Designing a nanobody against a DUF4313 protein

The target is a DUF4313 domain-containing protein from Anaerobutyricum hallii. Its binding site is built mostly from strands and loops, where hydrophobic side chains lie beside exposed backbone, and it takes in an acidic residue from a helix.

Target sequence: MNNKFTYTFLGNQYVLEIYKTSYINNGNLAISAVISETQESFDILTVNVDDLPYGMACLDTNNLPGIYEALMEAGLIYETGFTMKSGFNTYPVALFNVDELPELEVQN

Starting nanobody: QVQLVESGGGLVQPGGSLRLSCAASRSIDGVYLMGWYRQAPGKERESVASHILDDYTMYADSVKGRFTISRDNAKNTVYLQMNSLKPEDTAVYYCTTIDISAGARSWGQGTQVTVSS

Folding the sequences together gives this model.
């Protein structure tokens, strides 16, 4: 299972599965998460700030506290050491191992 | 997997220039990210510059306009040209690569850069 990780949000622990897709406007990588047990949509983990090389994405650490650390702990992202700003928010840029991630429409 | 060897560090006066080299033990063609981090005494390691895919580059705000990252695939080498050096640039500089297809991140052993009058 190369696409699962544990994430605690508002005191609740989830096992999430991530899937790759893209933003229509610029083709940037988007990462969608579902709850593994129920297959219900959890959230989009990324933010589309500005053009990035494919595989990189800004993480929505403003709305999803601890999401960067959870993905790092699970070995799902590499640190790039860079950030992007949008308005008053600063978002870390992460590199996903996209070859190991399923497309959003993998469900059967 | 890939071994990285940095060179070109040393002692230089403020306003001077240095060119760091990072030689890779195998082909860097197709390596996703090649970059430089630095760590000053008592500080956390920070990203300085990265070359991503064909021609995308990213720089820390503190070095923009002064540092230039480049690569030579034929020599399996990445370079950091450092101009207008300042005392705050003093650090150990580390080369790093990310090869997504191999699932591996590699680090060099580091080269010392000292900017002092």
């Amino acid at each position: 299972m190369n696409n699962k990780f544990t994430y605690t949000f508002l005191g609740n622990q989830y096992v999430l599965e991530i899937y790759k897709t893209s933003y229509i406007n610029n083709g940037n990588l988007a990462i969608s998460a579902v709850i593994s047990e129920t297959q219900e949509s959890f959230d989009i983990l990324t933010v589309n700030v500005d053009d990035l090389p494919y595989g990189m994405a800004c993480l929505d650490t403003n709305n999803l506290p601890g999401i960067y650390e959870a993905l790092m702990e699970a070995g799902l992202i590499y640190e790039t050491g860079f950030t992007m700003k949008s308005g008053f928010n600063t978002y870390p840029v992460a590199l996903f191992n996209v070859d190991e991630l399923p497309e959003l429409e993998v469900q059967n | 997997q890939v071994q990285l060897v940095e060179s070109g560090g040393g002692l230089v006066q403020p306003g001077g220039s240095l060119r760091l080299s990072c030689a890779a033990s195998r082909s860097i063609d197709g390596v996703y990210l090649m970059g430089w981090y630095r760590q000053a005494p008592g500080k956390e390691r920070e990203s300085v510059a990265s070359h991503i895919l064909d021609d995308y580059t990213m720089y820390a705000d503190s070095v923009k306009g002064r540092f230039t990252i480049s690569r030579d695939n034929a020599k399996n080498t990445v370079y950091l040209q450092m101009n207008s050096l300042k005392p705050e640039d003093t650090a150990v500089y580390y080369c790093t690569t990310i090869d997504i297809s191999a699932g591996a991140r590699s680090w060099g052993q580091g080269t010392q850069v000292t900017v002092s009058s």

Every structure and outcome here is computed, and none comes from an experiment. Residues are numbered sequentially along each chain, without an antibody numbering scheme.

In the starting model, the binder's Y32 in CDR1 rests against target Y54, M56 and L95. CDR2 covers target P53, M56 and F82, while CDR3 meets Y78, E79, L95 and N97. Two framework residues, Y37 and S47, hydrogen-bond to the backbone of target T80. In each trial, a script mutates the best design so far, called the reference.

1. Y56W, in CDR2, is predicted to improve binding. The tyrosine touches only target P53, whereas tryptophan lies across D51, L52 and P53. Its larger ring system probably helps by covering more of this loop, and the mutation joins the reference.

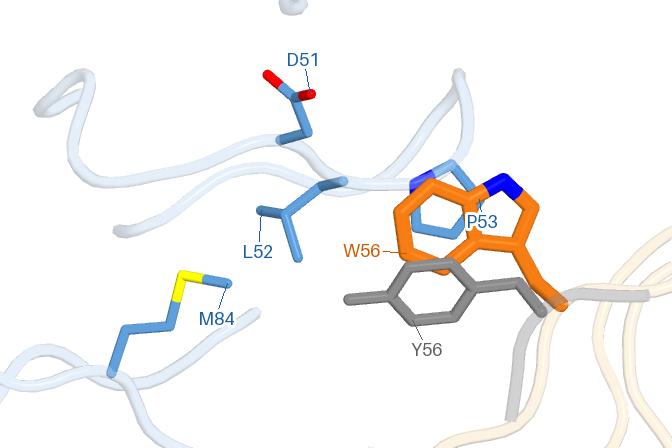
Y56W beside target D51, L52 and P53, with the old side chain in gray, the new one in orange and target residues in blue. Dashes in these pictures mark polar contacts in a single prediction; the text counts only contacts that most of the models share.

2. G103K, in CDR3, is predicted to be tolerated, with no real change, so the reference stays. Glycine only grazes target Y78, while lysine forms a salt bridge with target E100. An exposed charge pair may gain little once it has paid for shedding water and ordering a flexible side chain.

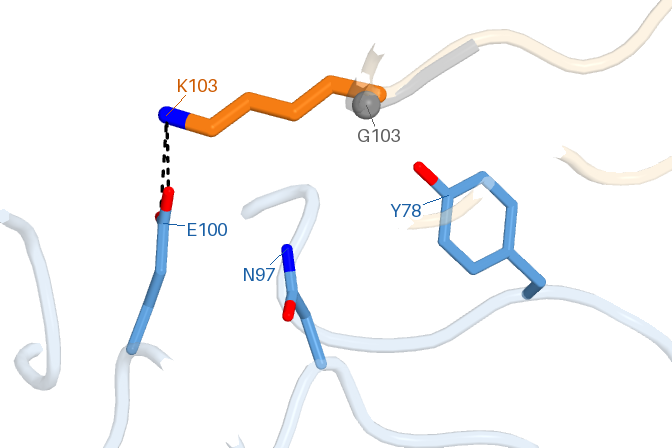
G103K with target Y78, N97 and E100.

3. G103R + A104W is predicted to impair binding and is dropped. Both CDR3 positions go from brushing target Y78 to making backbone hydrogen bonds with it, and binder A102 picks up Y78 and N97. However, binder I100 loses target L95 and N97. The loop seems to rearrange at a net cost, which cannot be assigned to either mutation alone.

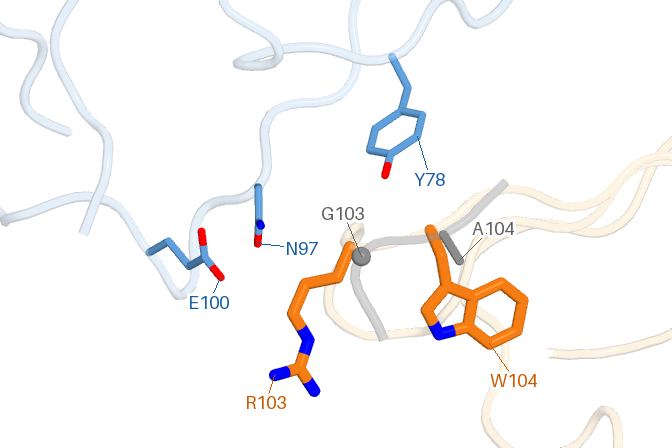
G103R + A104W near target Y78, N97 and E100.

4. L33I, in CDR1, is predicted to be severely damaging. Isoleucine packs against target M56, which leucine hardly reaches, but binder R105 loses its packing with target Y78. These small shifts do not explain so large a penalty. Branching next to the backbone may disturb the loop, and leucine stays.

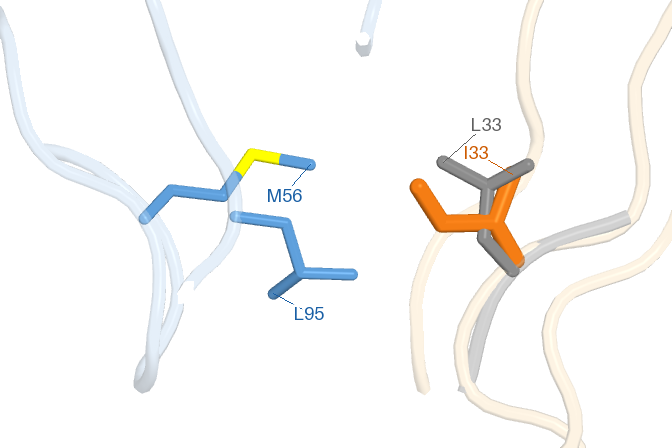
L33I with target M56 and L95.

5. S50W, in CDR2, is predicted to impair binding greatly and is discarded. Serine touches target F82, and tryptophan adds M56 and T80. Meanwhile, binder Y32 loses M56 and binder R105 no longer lies against Y78, suggesting that the bulky ring makes room by displacing existing contacts.

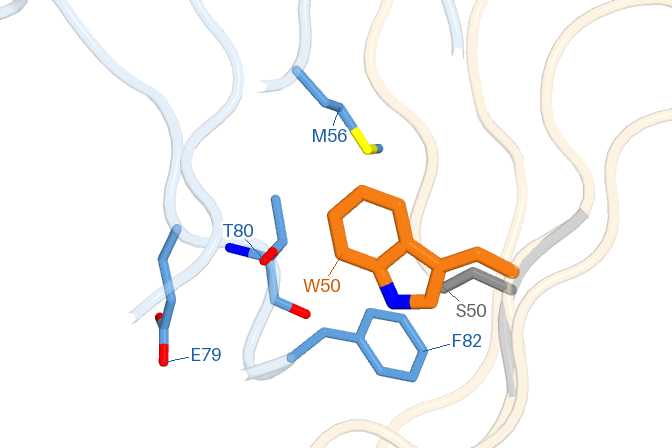
S50W among target M56, T80 and F82.

6. S50V + L53W + W56V + M58I is predicted to be highly damaging, leaving the reference unchanged. These CDR2 positions chiefly cover target F82 and the D51 to P53 loop, and the mutant has no reliable modelled placement. Losing the W56 ring may contribute, but the four effects cannot be separated.

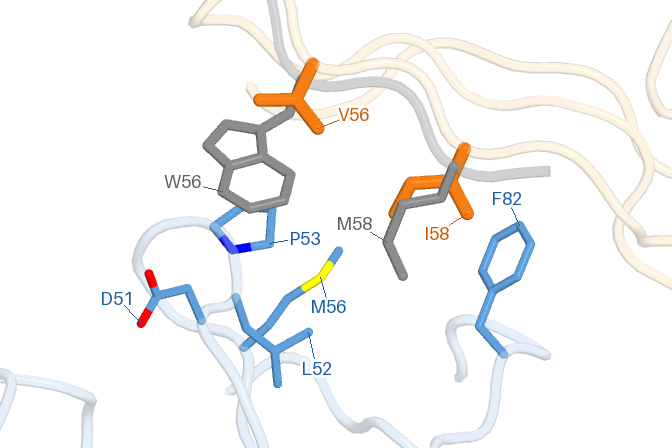
W56V + M58I with target D51, L52, P53 and F82.

7. Y32L + L53F + I98Y + A104E is predicted to impair binding sharply and is set aside. In the reference, binder Y32 hydrogen-bonds to the backbone of target Y54, and binder I98 sits against Y78 and L95. Leucine lacks tyrosine's hydroxyl, and a ring at 98 could crowd its neighbors, but the complex is too uncertain to confirm either idea.

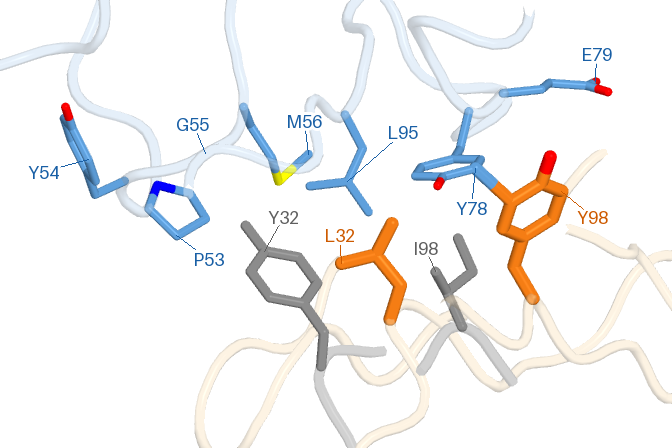
Y32L + I98Y with target Y54, M56, Y78 and L95.

8. L53D, in CDR2, is predicted to be damaging and is not kept. Leucine's light touch on target P53 and Y54 disappears. Binder Y37 gains a hydrogen bond to the backbone of target G81, but binder Y32 loses M56. A carboxylate is probably a poor match for this largely nonpolar corner.

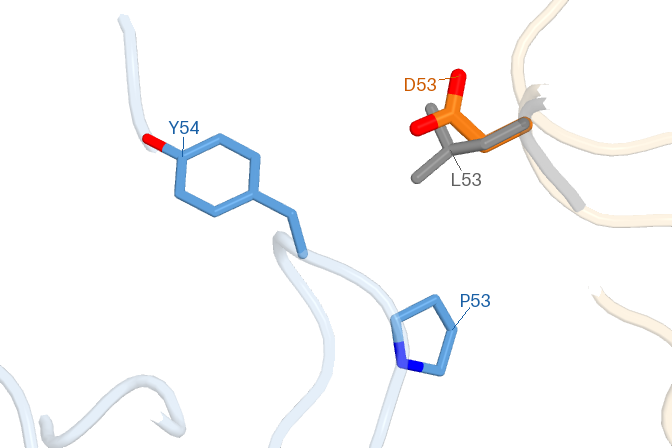
L53D beside target P53 and Y54.

9. L33R is predicted to impair binding severely, so leucine remains. It makes only marginal contact with target M56, yet with arginine the nanobody cannot be placed with confidence. Together with L33I, this suggests that L33 matters for shaping the binder's own surface.

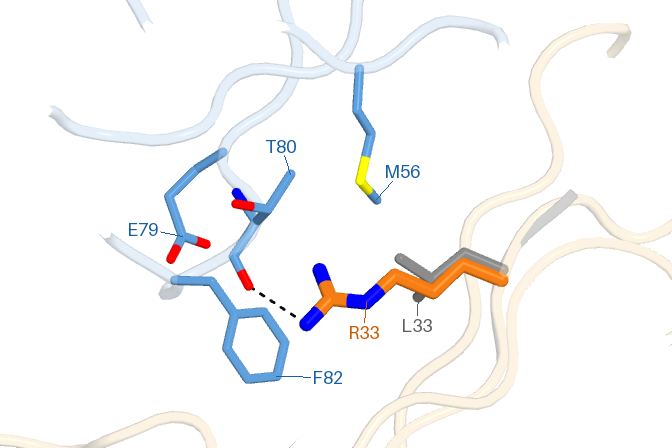
L33R with target M56, E79, T80 and F82.

10. Y32V + M58F + G103Y + R105H is predicted to be very damaging and is rejected. It alters all three CDRs, replacing residues that hydrogen-bond to the backbone of target Y54 and E79 and one that covers F82. No trustworthy arrangement emerges, so the cause stays unresolved.

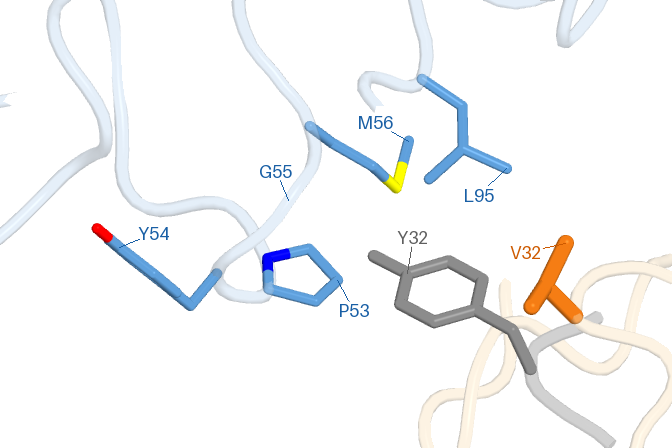
Y32V near target Y54, M56 and L95.

11. I100S, in CDR3, is predicted to be tolerated without benefit, and the reference stands. Serine gives up isoleucine's contacts with target L95 and N97. Binder Y32 shifts from target Y54 and M56 to Y78 and N97, and binder L33 reaches T80. These new contacts may offset the losses.

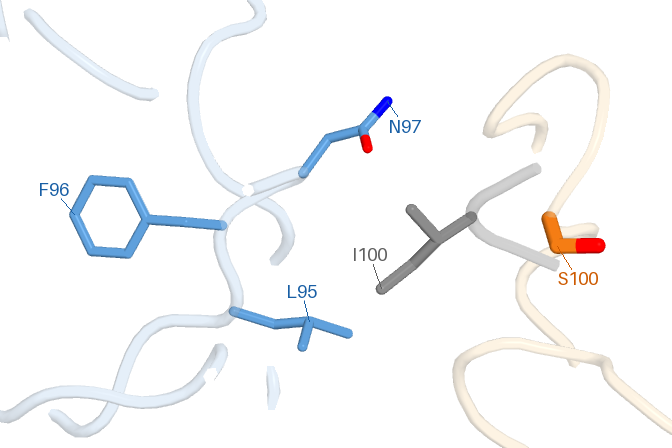
I100S with target L95, F96 and N97.

12. Y59F + R105T is predicted to be advantageous and becomes the reference. Either ring at CDR2 position 59 only skims target F82, and threonine gives up arginine's packing against target Y78 and its hydrogen bond to the E79 backbone. Elsewhere, binder Y37 gains packing and a hydrogen bond at target G81, and binder M58 reaches M56. The benefit may come from a subtle reseating, with neither mutation isolated as its source.

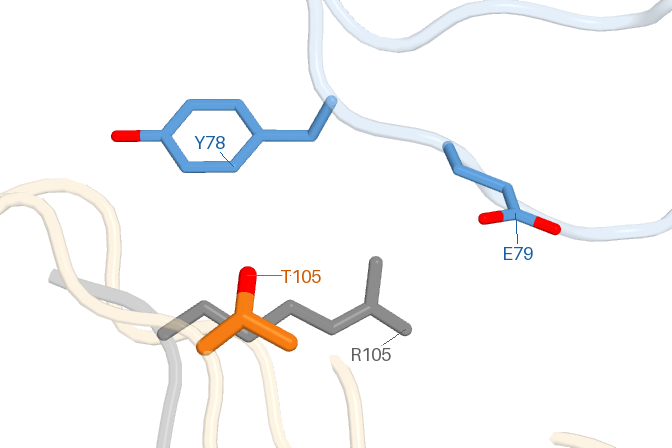
R105T beside target Y78 and E79.

13. L33I + G103R is predicted to impair binding heavily and goes no further. Isoleucine again presses on target M56, and arginine forms a salt bridge with E100, but binder Y32 loses its packing against Y54 and M56. Given its effect alone in trial 4, L33I is the likelier cause.

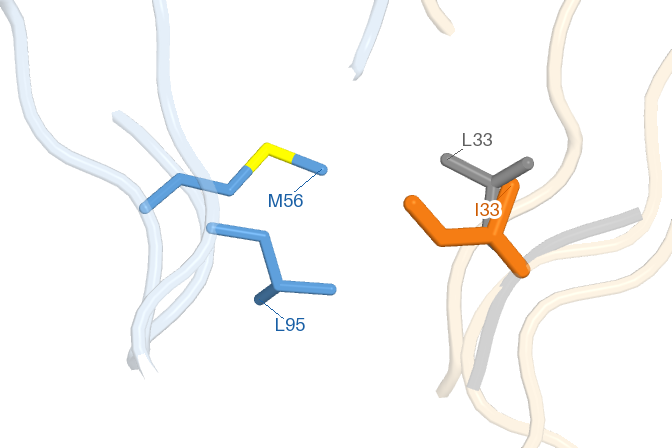
L33I next to target M56 and L95.

14. Y32P + S50A + I52L + A104V is predicted to be strongly damaging and is not adopted. Binder A50 and L52 keep their predecessors' partners, while V104 has no stable contact. Proline retains only target L95, losing Y54 and M56, and binder Y37 loses its hydrogen bonds to the T80 and G81 backbone. These losses plausibly outweigh new packing by binder L33 and I100, though no single mutation can be blamed.

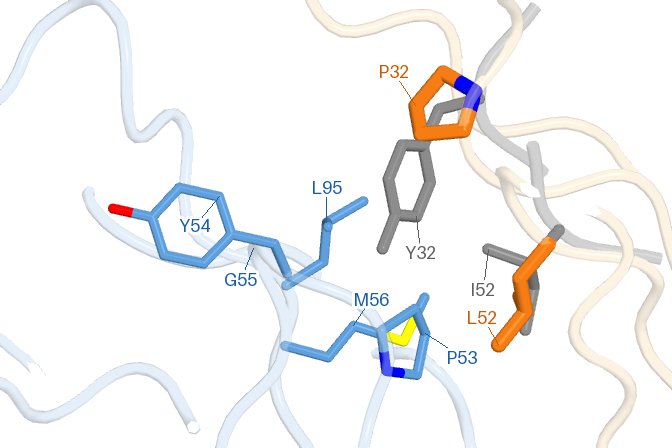
Y32P + I52L with target P53, Y54, M56 and L95.

15. I100L is predicted to be neutral and is not carried forward. Leucine keeps target L95 and N97 and adds Y78, while binder M58 loses M56. The exchange appears roughly even.

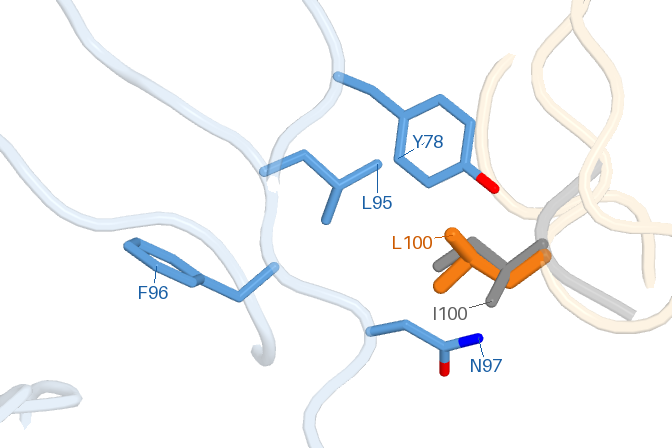
I100L with target Y78, L95 and N97.

16. I100L + A102R + G103K + T105R is predicted to improve binding and becomes the reference. Binder L100 adds target Y78 and a backbone hydrogen bond to N97, and K103 packs against E100 and forms a salt bridge with it. The restored R105 regains Y78 and the E79 backbone, while R102, like alanine, has no steady partner. Packing of binder Y37 on target G81 and of binder M58 on M56 is lost. I100L and G103K are each neutral alone, so the gain may depend on the combination.

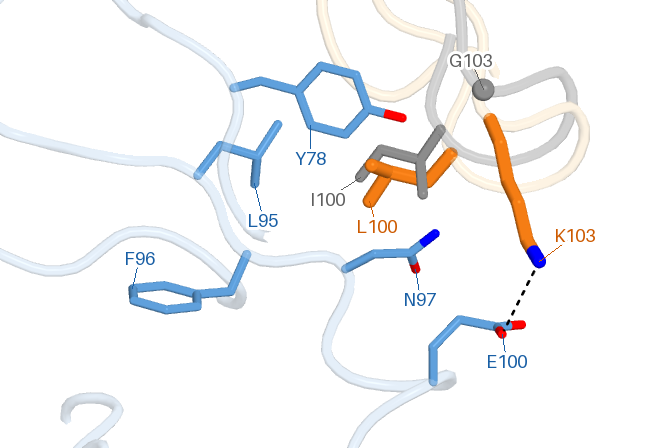
I100L + G103K with target Y78, L95, N97 and E100.

The best design overall comes from trial 16 and differs from the start by Y56W + Y59F + I100L + A102R + G103K. It is predicted to bind far better than the starting nanobody, and its interface is modelled with confidence.

Final nanobody: QVQLVESGGGLVQPGGSLRLSCAASRSIDGVYLMGWYRQAPGKERESVASHILDDWTMFADSVKGRFTISRDNAKNTVYLQMNSLKPEDTAVYYCTTIDLSRKARSWGQGTQVTVSS

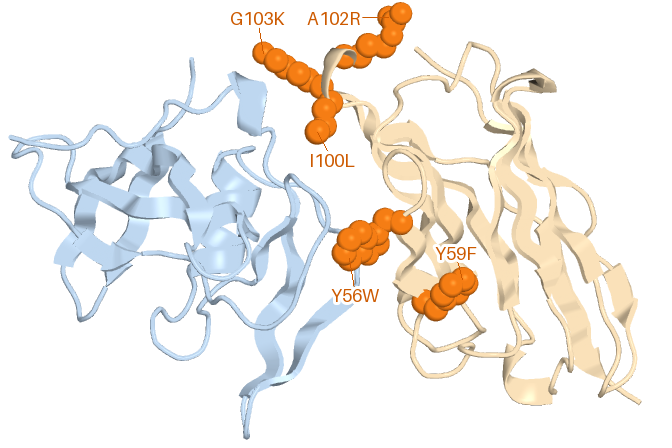
The whole final complex, with the target in pale blue, the binder in pale orange and side chains that differ from the start as orange spheres.

The predictions favor a binder that covers the target's hydrophobic side chains while hydrogen-bonding to the backbone beside them. Binder Y32 does both around target Y54, M56 and L95, and framework Y37 and S47 supply hydroxyls for the T80 backbone. In CDR2, the favored pattern is a large aromatic at 56 over target D51 to P53, a small residue at 50, and hydrophobic I52 and M58 over P53, M56 and F82.

In CDR3, the best model places aliphatic residues at 98 and 100 against target Y78 and L95, lysine at 103 by E100, and arginine at 105 along Y78 and E79, although 100 and 105 can accept smaller polar residues. The predictions argue against replacing binder L33, adding bulk at 50 or putting an acid at 53. Every design that replaces Y32 also fares much worse, though always with other mutations present. A new contact is best judged by what it does to the rest of the modelled interface.